Engineer: The target is a PilZ domain-containing protein: MVGKSVQATMLVPRSNGRGLIFSEVRVVRAFDYPIAGRSFRFAIHPPVAPLGRVAYVISEFKTGRQCGLLHMKAKRRLISAAERHLAEVVRVQGETELVRLIEQTQAEGTLNDY

The starting antibody Fv is: VH: QVQLQESGPGLVKPSETLSLTCTVSGFSVSDYNNHWVRQAPGKGLEWLGVIRNDGTTHYNTPFTSRLTISVDTSKNQFSLKLSSVTAADTAVYYCARSQHMALEHWGQGTLVTVSS VL: EIVLTQSPDFQSVTPKEKVTITCRASQSVGYNLHWYQQKPDQSPKLLIKHAALLESGIPSRFSGSGSGTDFTLTINSLEAEDAATYYCQQSYSSVRTFGQGTKLEIK

Folding the sequences together gives this model.
């Protein structure tokens, strides 16, 4: 079994009003999450810039696409909090539609390897 | 401090196998994607292949039948074997690491000459 | 295979002038296009990743732009140490490719 590895940083996309730019963020946690029998990697990282009371962002790892926000400051149970958020996203959006959106974004180009 | 260093024989006979090792430090070889790139004298850069942190490989099309890239995690090394070499394989060989899809860190390169 | 074609192949440039190098991809690579500098007898060095993100430690006179098939590297006041060969490289495909290179010389 090839062990999972956690990259120390990742790139995330941002809009600055003139176009797409990319910022580097520290990966605090990473985990794999199954959706419709497919496995996707997500990362939990600080926001690039202060965003109200948001403590962490959940992003799809390959593209850096934001998939959720976390307001908790403590690092323990971050993965379980992110998994609960993703389960709610799946419940609301549907597995098929969510996989389609993730894979479409990945096909447009990736920013990070794993 | 991230470092990559190529090592191996500088002279290889035609039809034999070119074998190189990249020793890395400052990171675990199994945590990143690791690449080989070469440059024939006076020519441009040619990407050879990658071994990903999950052990899968991708090779440039002309090399799929001759090239093997492998990793030895216990030694923190990854390696290149290129079989059936000819004079056209004479080049400086670089190892490199990618993190954000680009080749962020490079070794110093080692010249391999294919000659009788 | 994705072919990257750089222009020009060679350019002789006066110090302090603006230099523009282009890279055209045979198909869209999105933003997965990177620029490297190589001085004689040295390893390549990453300058710009993902079309426009300047690598840490690279002087701000270097910049990049573009997406899809058309990309530009700009040196906005050339210095003598910038004499080098410059390469673009795409990472959109699992099979990476480099452009043929652009050699800059100082007049």
């Amino acid at each position: 079994m090839v062990g999972k590895s956690v990259q120390a940083t990742m790139l995330v996309p941002r809009s600055n009003g003139r176009g797409l730019i990319f910022s580097e963020v520290r990966v605090v946690r990473a985990f794999d999450y199954p959706i419709a029998g497919r496995s996707f990697r997500f990362a939990i990282h600080p926001p690039v810039a202060p965003l109200g009371r948001v403590a962490y962002v959940i992003s799809e790892f390959k593209t850096g696409r934001q998939c959720g926000l976390l307001h908790m400051k403590a690092k323990r149970r971050l993965i379980s909090a992110a998994e609960r958020h993703l389960a709610e996203v799946v419940r609301v959006q549907g597995e098929t539609e969510l996989v389609r959106l993730i894979e479409q974004t990945q096909a447009e180009g990736t920013l990070n390897d794993y | 401090q991230v470092q990559l260093q190529e090592s191996g024989p500088g002279l290889v006979k035609p039809s034999e196998t070119l074998s190189l090792t990249c020793t890395v430090s400052g990171f675990s070889v199994s945590d990143y994607n690791n690449h080989w790139v070469r440059q024939a004298p006076g020519k441009g850069l040619e990407w050879l292949g990658v071994i990903r942190n999950d052990g899968t490989t991708h090779y440039n099309t002309p090399f799929t039948s001759r090239l093997t890239i492998s990793v030895d995690t216990s030694k923190n090394q990854f390696s290149l074997k290129l079989s059936s070499v000819t004079a056209a394989d004479t080049a400086v060989y670089y190892c490199a690491r990618s993190q954000h899809m680009a080749l962020e860190h490079w070794g110093q390169g080692t010249l391999v000459t294919v000659s009788s | 295979e994705i072919v990257l074609t750089q222009s020009p192949d060679f350019q002789s440039v006066t110090p302090k002038e603006k230099v523009t190098i282009t890279c055209r991809a045979s198909q869209s690579v999105g933003y997965n296009l990177h620029w490297y500098q190589q001085k004689p007898d040295q390893s390549p060095k990453l300058l710009i990743k993902h079309a426009a993100l300047l690598e840490s430690g690279i002087p701000s006179r270097f910049s990049g732009s573009g997406s899809g098939t058309d990309f530009t590297l700009t040196i906005n006041s050339l210095e003598a140490e910038d004499a080098a060969t410059y390469y673009c490289q795409q990472s959109y495909s699992s099979v990476r490719t480099f452009g043929q290179g652009t050699k800059l010389e100082i007049k």

Analyst: All structures and binding changes here are computed predictions, not laboratory measurements.

Engineer: Take L:Y31N, numbering sequentially along the light (L:) and heavy (H:) chains and leaving target residues unprefixed. This CDR-L1 tyrosine rests against the target's L20 and F22. Is the mutant going to bind worse?

Analyst: Yes, it is predicted to bind worse. Its placement is uncertain, but a small polar amide probably cannot cover those hydrophobic side chains as a ring does.

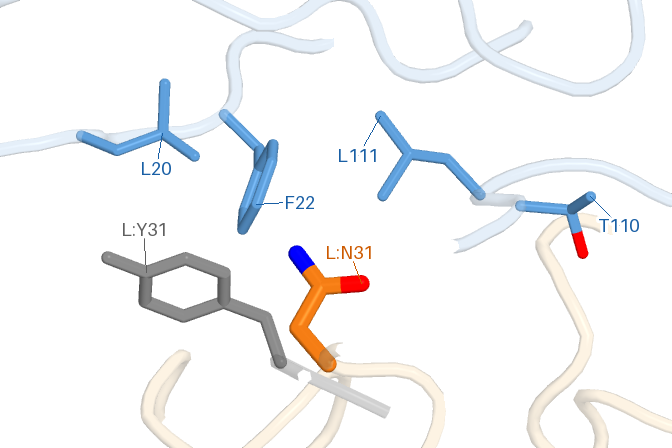
L:Y31N beside L20, F22, T110 and L111, with the old side chain gray, the new one orange and target residues blue. The close-ups each come from a single predicted structure, whose polar contacts are dashed; a bond that most other predictions lack is treated as absent in the text.

Engineer: In CDR-H2, H:N53 lies against Y114. Following H:N53F, how does binding compare with the incumbent, our best design so far?

Analyst: It is modelled as worse, with no dependable pose. Phenylalanine might seem a natural partner for tyrosine, but this site may need a polar group.

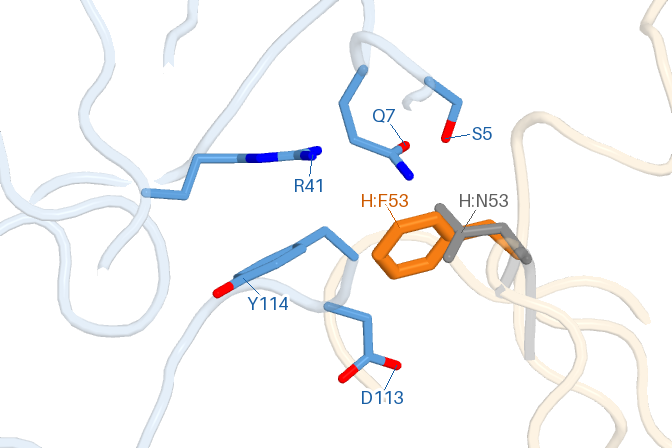
H:N53F laid onto the earlier design's pose, near R41, D113 and Y114.

Engineer: L:H50 in CDR-L2 touches the target's L11, F22 and L111. What affinity change is expected for L:H50F?

Analyst: A decrease. Those hydrophobic neighbours don't explain it, and the mutant's contacts are unresolved. Histidine's smaller size or polarity may matter.

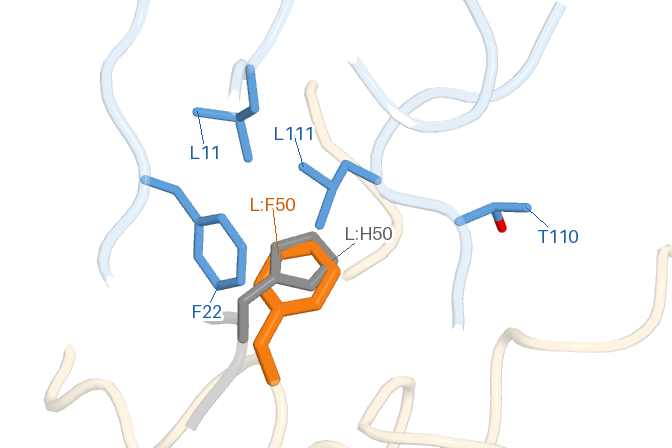
L:H50F with target residues L11, F22, T110 and L111.

Engineer: H:H100 in CDR-H3 hydrogen-bonds to T9 and nestles against M10, L11 and E24. Does H:H100F reduce affinity?

Analyst: Yes, predicted affinity falls. No reliable arrangement emerges, but phenylalanine lacks the ring nitrogens needed for that hydrogen bond, which is a plausible cause.

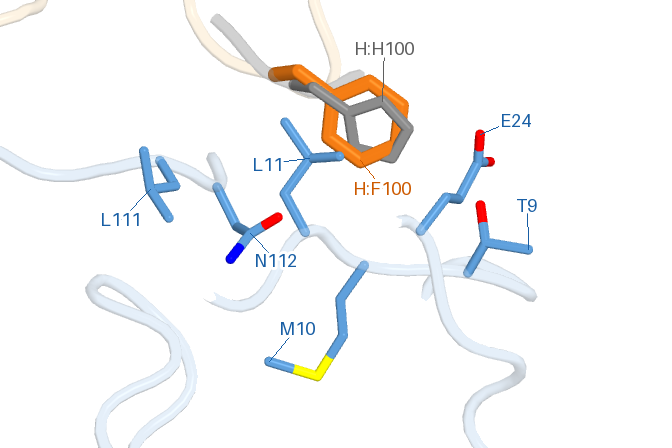
H:H100F among T9, M10, L11 and E24 of the target.

Engineer: L:R96 in CDR-L3 forms a salt bridge with D113. Will L:R96K bind worse?

Analyst: Yes, the prediction is worse, so the starting design remains the incumbent. The geometry is unclear, though charge alone seems insufficient. Arginine's reach and forked tip may suit this carboxylate better.

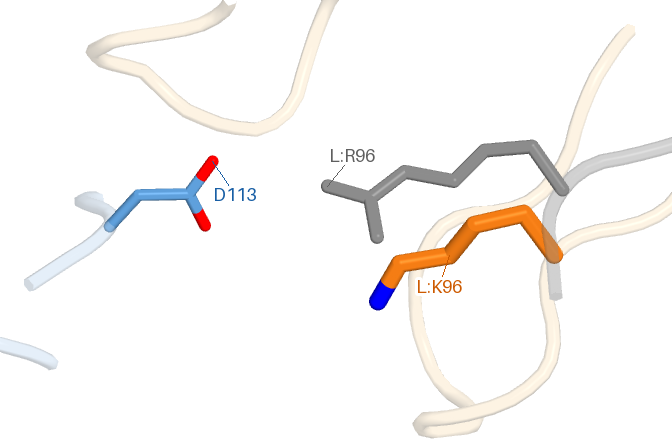
L:R96K and the target's D113.

Engineer: H:R52 in CDR-H2 makes a salt bridge with D113 and a hydrogen bond to the Y114 backbone, while L:G30 in CDR-L1 just grazes E108. With H:R52K and L:G30R together, how does binding compare?

Analyst: It is predicted to be better, and this mutant becomes the incumbent. L:R30 lies against E108, whereas H:K52 loses both interactions and sits near the similarly charged K62. An arginine beside an acidic residue could outweigh that cost, but neither mutation is tested alone, so the credit belongs to the pair.

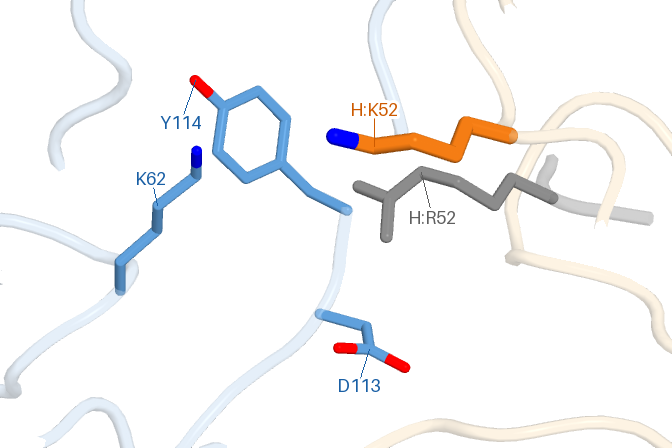
H:R52K near K62, D113 and Y114.

Engineer: On that incumbent, L:Y31G removes the ring that meets L20 and F22. What is the expected affinity change?

Analyst: A predicted decrease. Glycine keeps no consistent contact with the target. Together with the asparagine result, this suggests that the patch needs a substantial nonpolar surface against it.

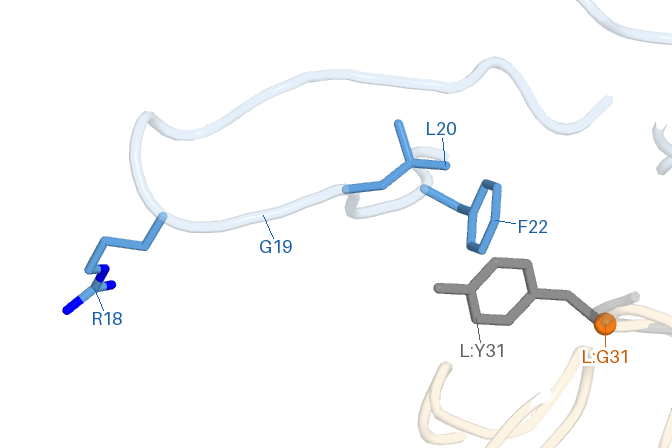
L:Y31G with target residues R18, G19, L20 and F22.

Engineer: Its CDR-L1 neighbour L:N32 hydrogen-bonds to the T110 backbone. Does L:N32D reduce affinity?

Analyst: No, computed affinity seems steady, and the incumbent stays. Aspartate only brushes G109 and T110, and H:M101 loses contact with N112. However, L:Y31 gains a hydrogen bond to the target's L20 backbone, which may compensate.

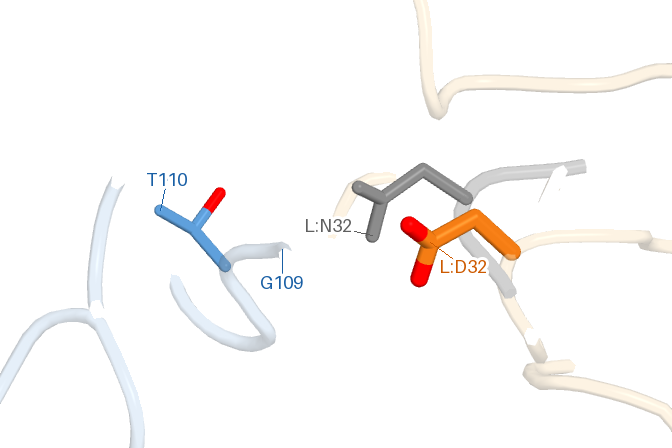
L:N32D beside G109 and T110.

Engineer: L:N32P replaces that same partner of T110, and comes with L:K49V at a framework position that only skims the target's L11. Is this mutant going to bind worse?

Analyst: Yes, far worse in the prediction, with no trustworthy pose. Proline cannot donate the hydrogen bond and may distort the loop, but its effect cannot be separated from the framework change.

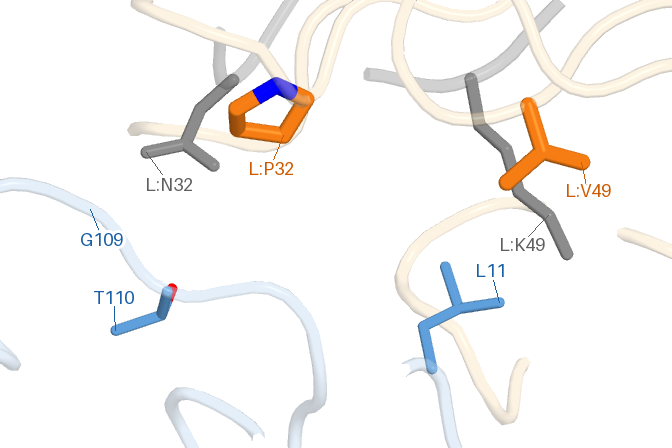
L:N32P and L:K49V with the target's L11, G109 and T110.

Engineer: L:R96P replaces the arginine paired with D113. How does it compare with the incumbent?

Analyst: Modelled binding is far worse, and the contacts cannot be assigned. Proline removes the charge and constrains the backbone, and either could hurt. As with lysine, the result points to a preference for arginine.

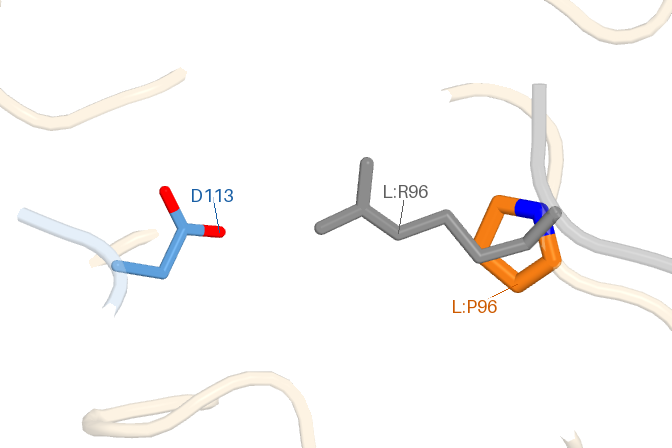
L:R96P and the target's D113.

Engineer: Back at H:N53, which leans on Y114, what affinity change is expected from H:N53Y?

Analyst: None to speak of, so asparagine stays. In the model, tyrosine touches Y114 and R41 and hydrogen-bonds to the latter. Its hydroxyl may explain why it is tolerated where phenylalanine is not, although the two mutants have different parent designs.

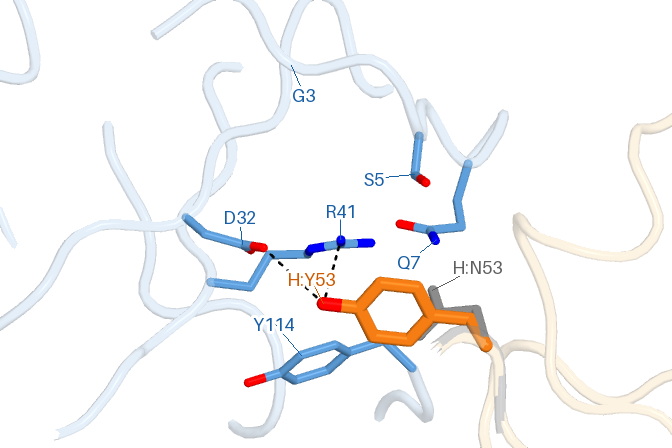
H:N53Y with S5, Q7, R41 and Y114.

Engineer: H:K52 sits close to the target's positive K62. Does H:K52Q reduce affinity?

Analyst: No, predicted affinity holds, and lysine is kept. Glutamine makes no lasting target contact. Any relief from charge repulsion appears too small to matter.

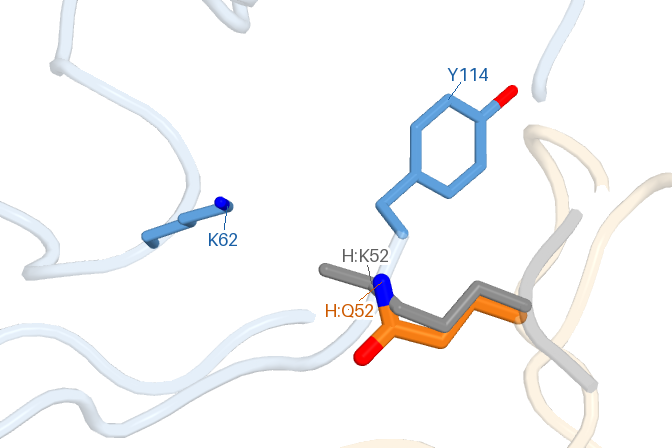
H:K52Q near K62 and Y114.

Engineer: H:Q99 in CDR-H3 hydrogen-bonds to both the side chain and backbone of T9, and its own backbone bonds to that of D113. Will H:Q99Y bind worse?

Analyst: Yes, it is computed to bind worse. Tyrosine keeps the bonds to the target's backbone and presses against T9 and F61, but loses the bond to T9's side chain. Contacts also disappear between H:D31 and S5, H:Y32 and Q7, and H:H100 and E24. The bulky ring may be nudging neighbouring loops out of place.

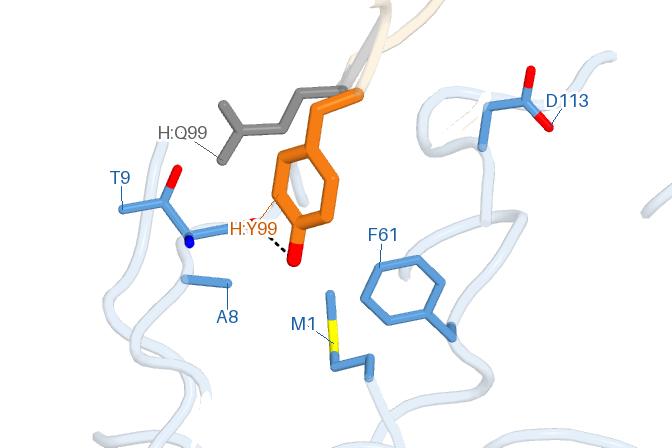
H:Q99Y with A8, T9, F61 and D113.

Engineer: H:K52I swaps the lysine near K62 for a branched hydrophobic residue. How does that compare with the incumbent?

Analyst: Predicted binding is comparable, so lysine stays again. Isoleucine makes only glancing contact with Y114. With lysine, glutamine and isoleucine faring alike, this side chain probably contributes little in this background.

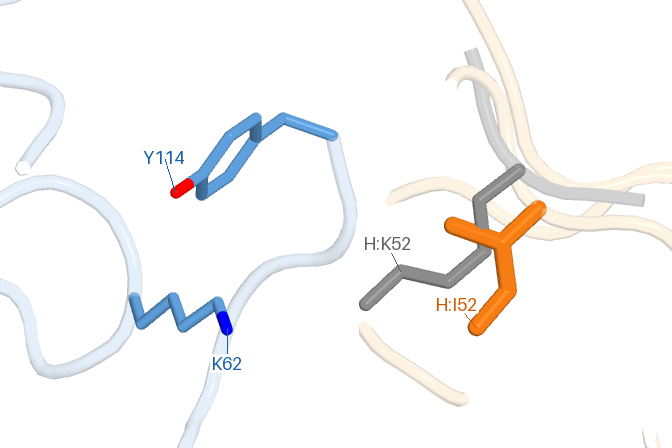
H:K52I near K62 and Y114.

Engineer: H:N53Q lengthens the amide side chain resting on Y114 by one carbon. What is the expected affinity change?

Analyst: A large predicted increase, making this the incumbent. Glutamine still touches Y114 and adds hydrogen bonds to R41 and the D113 backbone. In CDR-H1, H:D31 gains contact with V6 and a backbone-to-backbone bond with Q7, while H:Y32 bonds to the A8 backbone. Tyrosine also reaches R41, so that bond alone seems insufficient. A slim, flexible amide may link both partners while letting the adjacent loop settle.

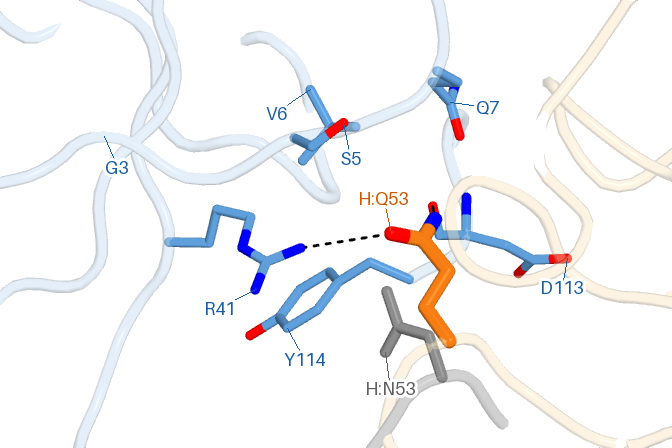
H:N53Q with V6, Q7, R41, D113 and Y114.

Engineer: L:Y31 now contacts the target's L20, F22, G109 and L111, and hydrogen-bonds to the G109 backbone. Does L:Y31F reduce affinity?

Analyst: No, modelled affinity rises, and the mutation is kept. Phenylalanine sits against F22, G109, T110 and L111. The hydrogen bond and L20 contact go, as does the packing of H:H100 against T9, so the contacts alone don't explain the gain. Perhaps the ring is what matters, and it fits more easily without a hydroxyl to bury.

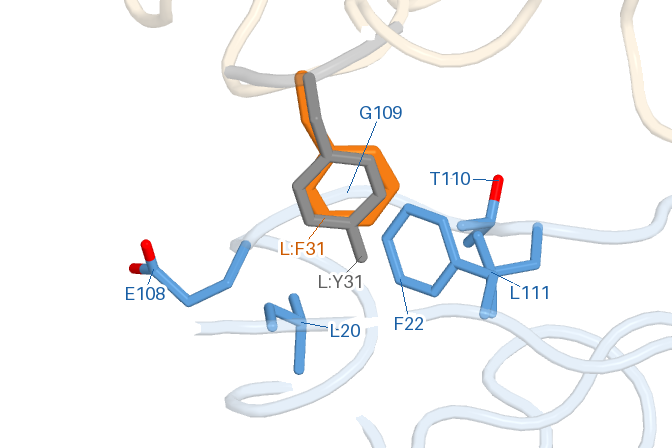
L:Y31F among target residues L20, F22, G109, T110 and L111.

Engineer: Which design comes out best overall?

Analyst: The one carrying H:R52K, H:N53Q, L:G30R and L:Y31F. It is predicted to bind far better than the start, with a confidently modelled interface.

Its sequence is: VH: QVQLQESGPGLVKPSETLSLTCTVSGFSVSDYNNHWVRQAPGKGLEWLGVIKQDGTTHYNTPFTSRLTISVDTSKNQFSLKLSSVTAADTAVYYCARSQHMALEHWGQGTLVTVSS VL: EIVLTQSPDFQSVTPKEKVTITCRASQSVRFNLHWYQQKPDQSPKLLIKHAALLESGIPSRFSGSGSGTDFTLTINSLEAEDAATYYCQQSYSSVRTFGQGTKLEIK

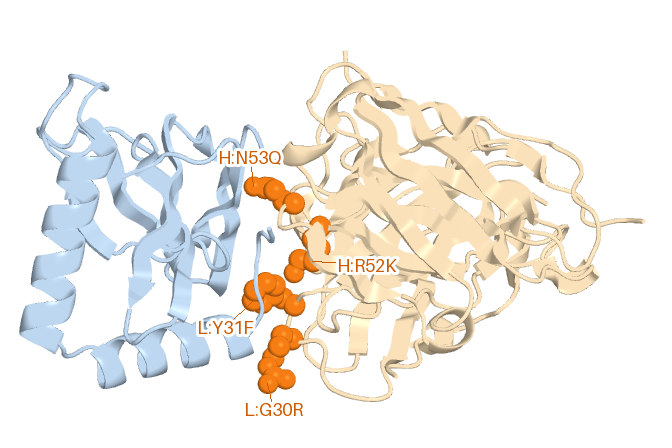
The whole final complex, with the target pale blue, the binder pale orange and side chains that differ from the start as orange spheres.

Engineer: What does this target want from a binder?

Analyst: The predictions favor polar partners along S5 to T9, supplied by H:D31, H:Y32, H:Q99 and H:H100. They also favor glutamine at H:53, which in the final model bonds to R41 and touches V6 and Y114. The hydrophobic patch around F22 and L111 is best served by phenylalanine at L:31, with histidine retained at L:50.

Near the acidic residues, they favor keeping arginine at L:96, although its starting salt bridge to D113 is not evident in the final model. There H:K52 pairs with D113, despite that position's earlier tolerance of substitution, and L:R30 pairs with E108. Those two mutations are supported only jointly.

The predictions argue against shrinking L:31, putting phenylalanine at H:53, H:100 or L:50, putting tyrosine at H:99, or using lysine at L:96. The largest predicted losses come from proline at L:96 and from L:N32P combined with L:K49V.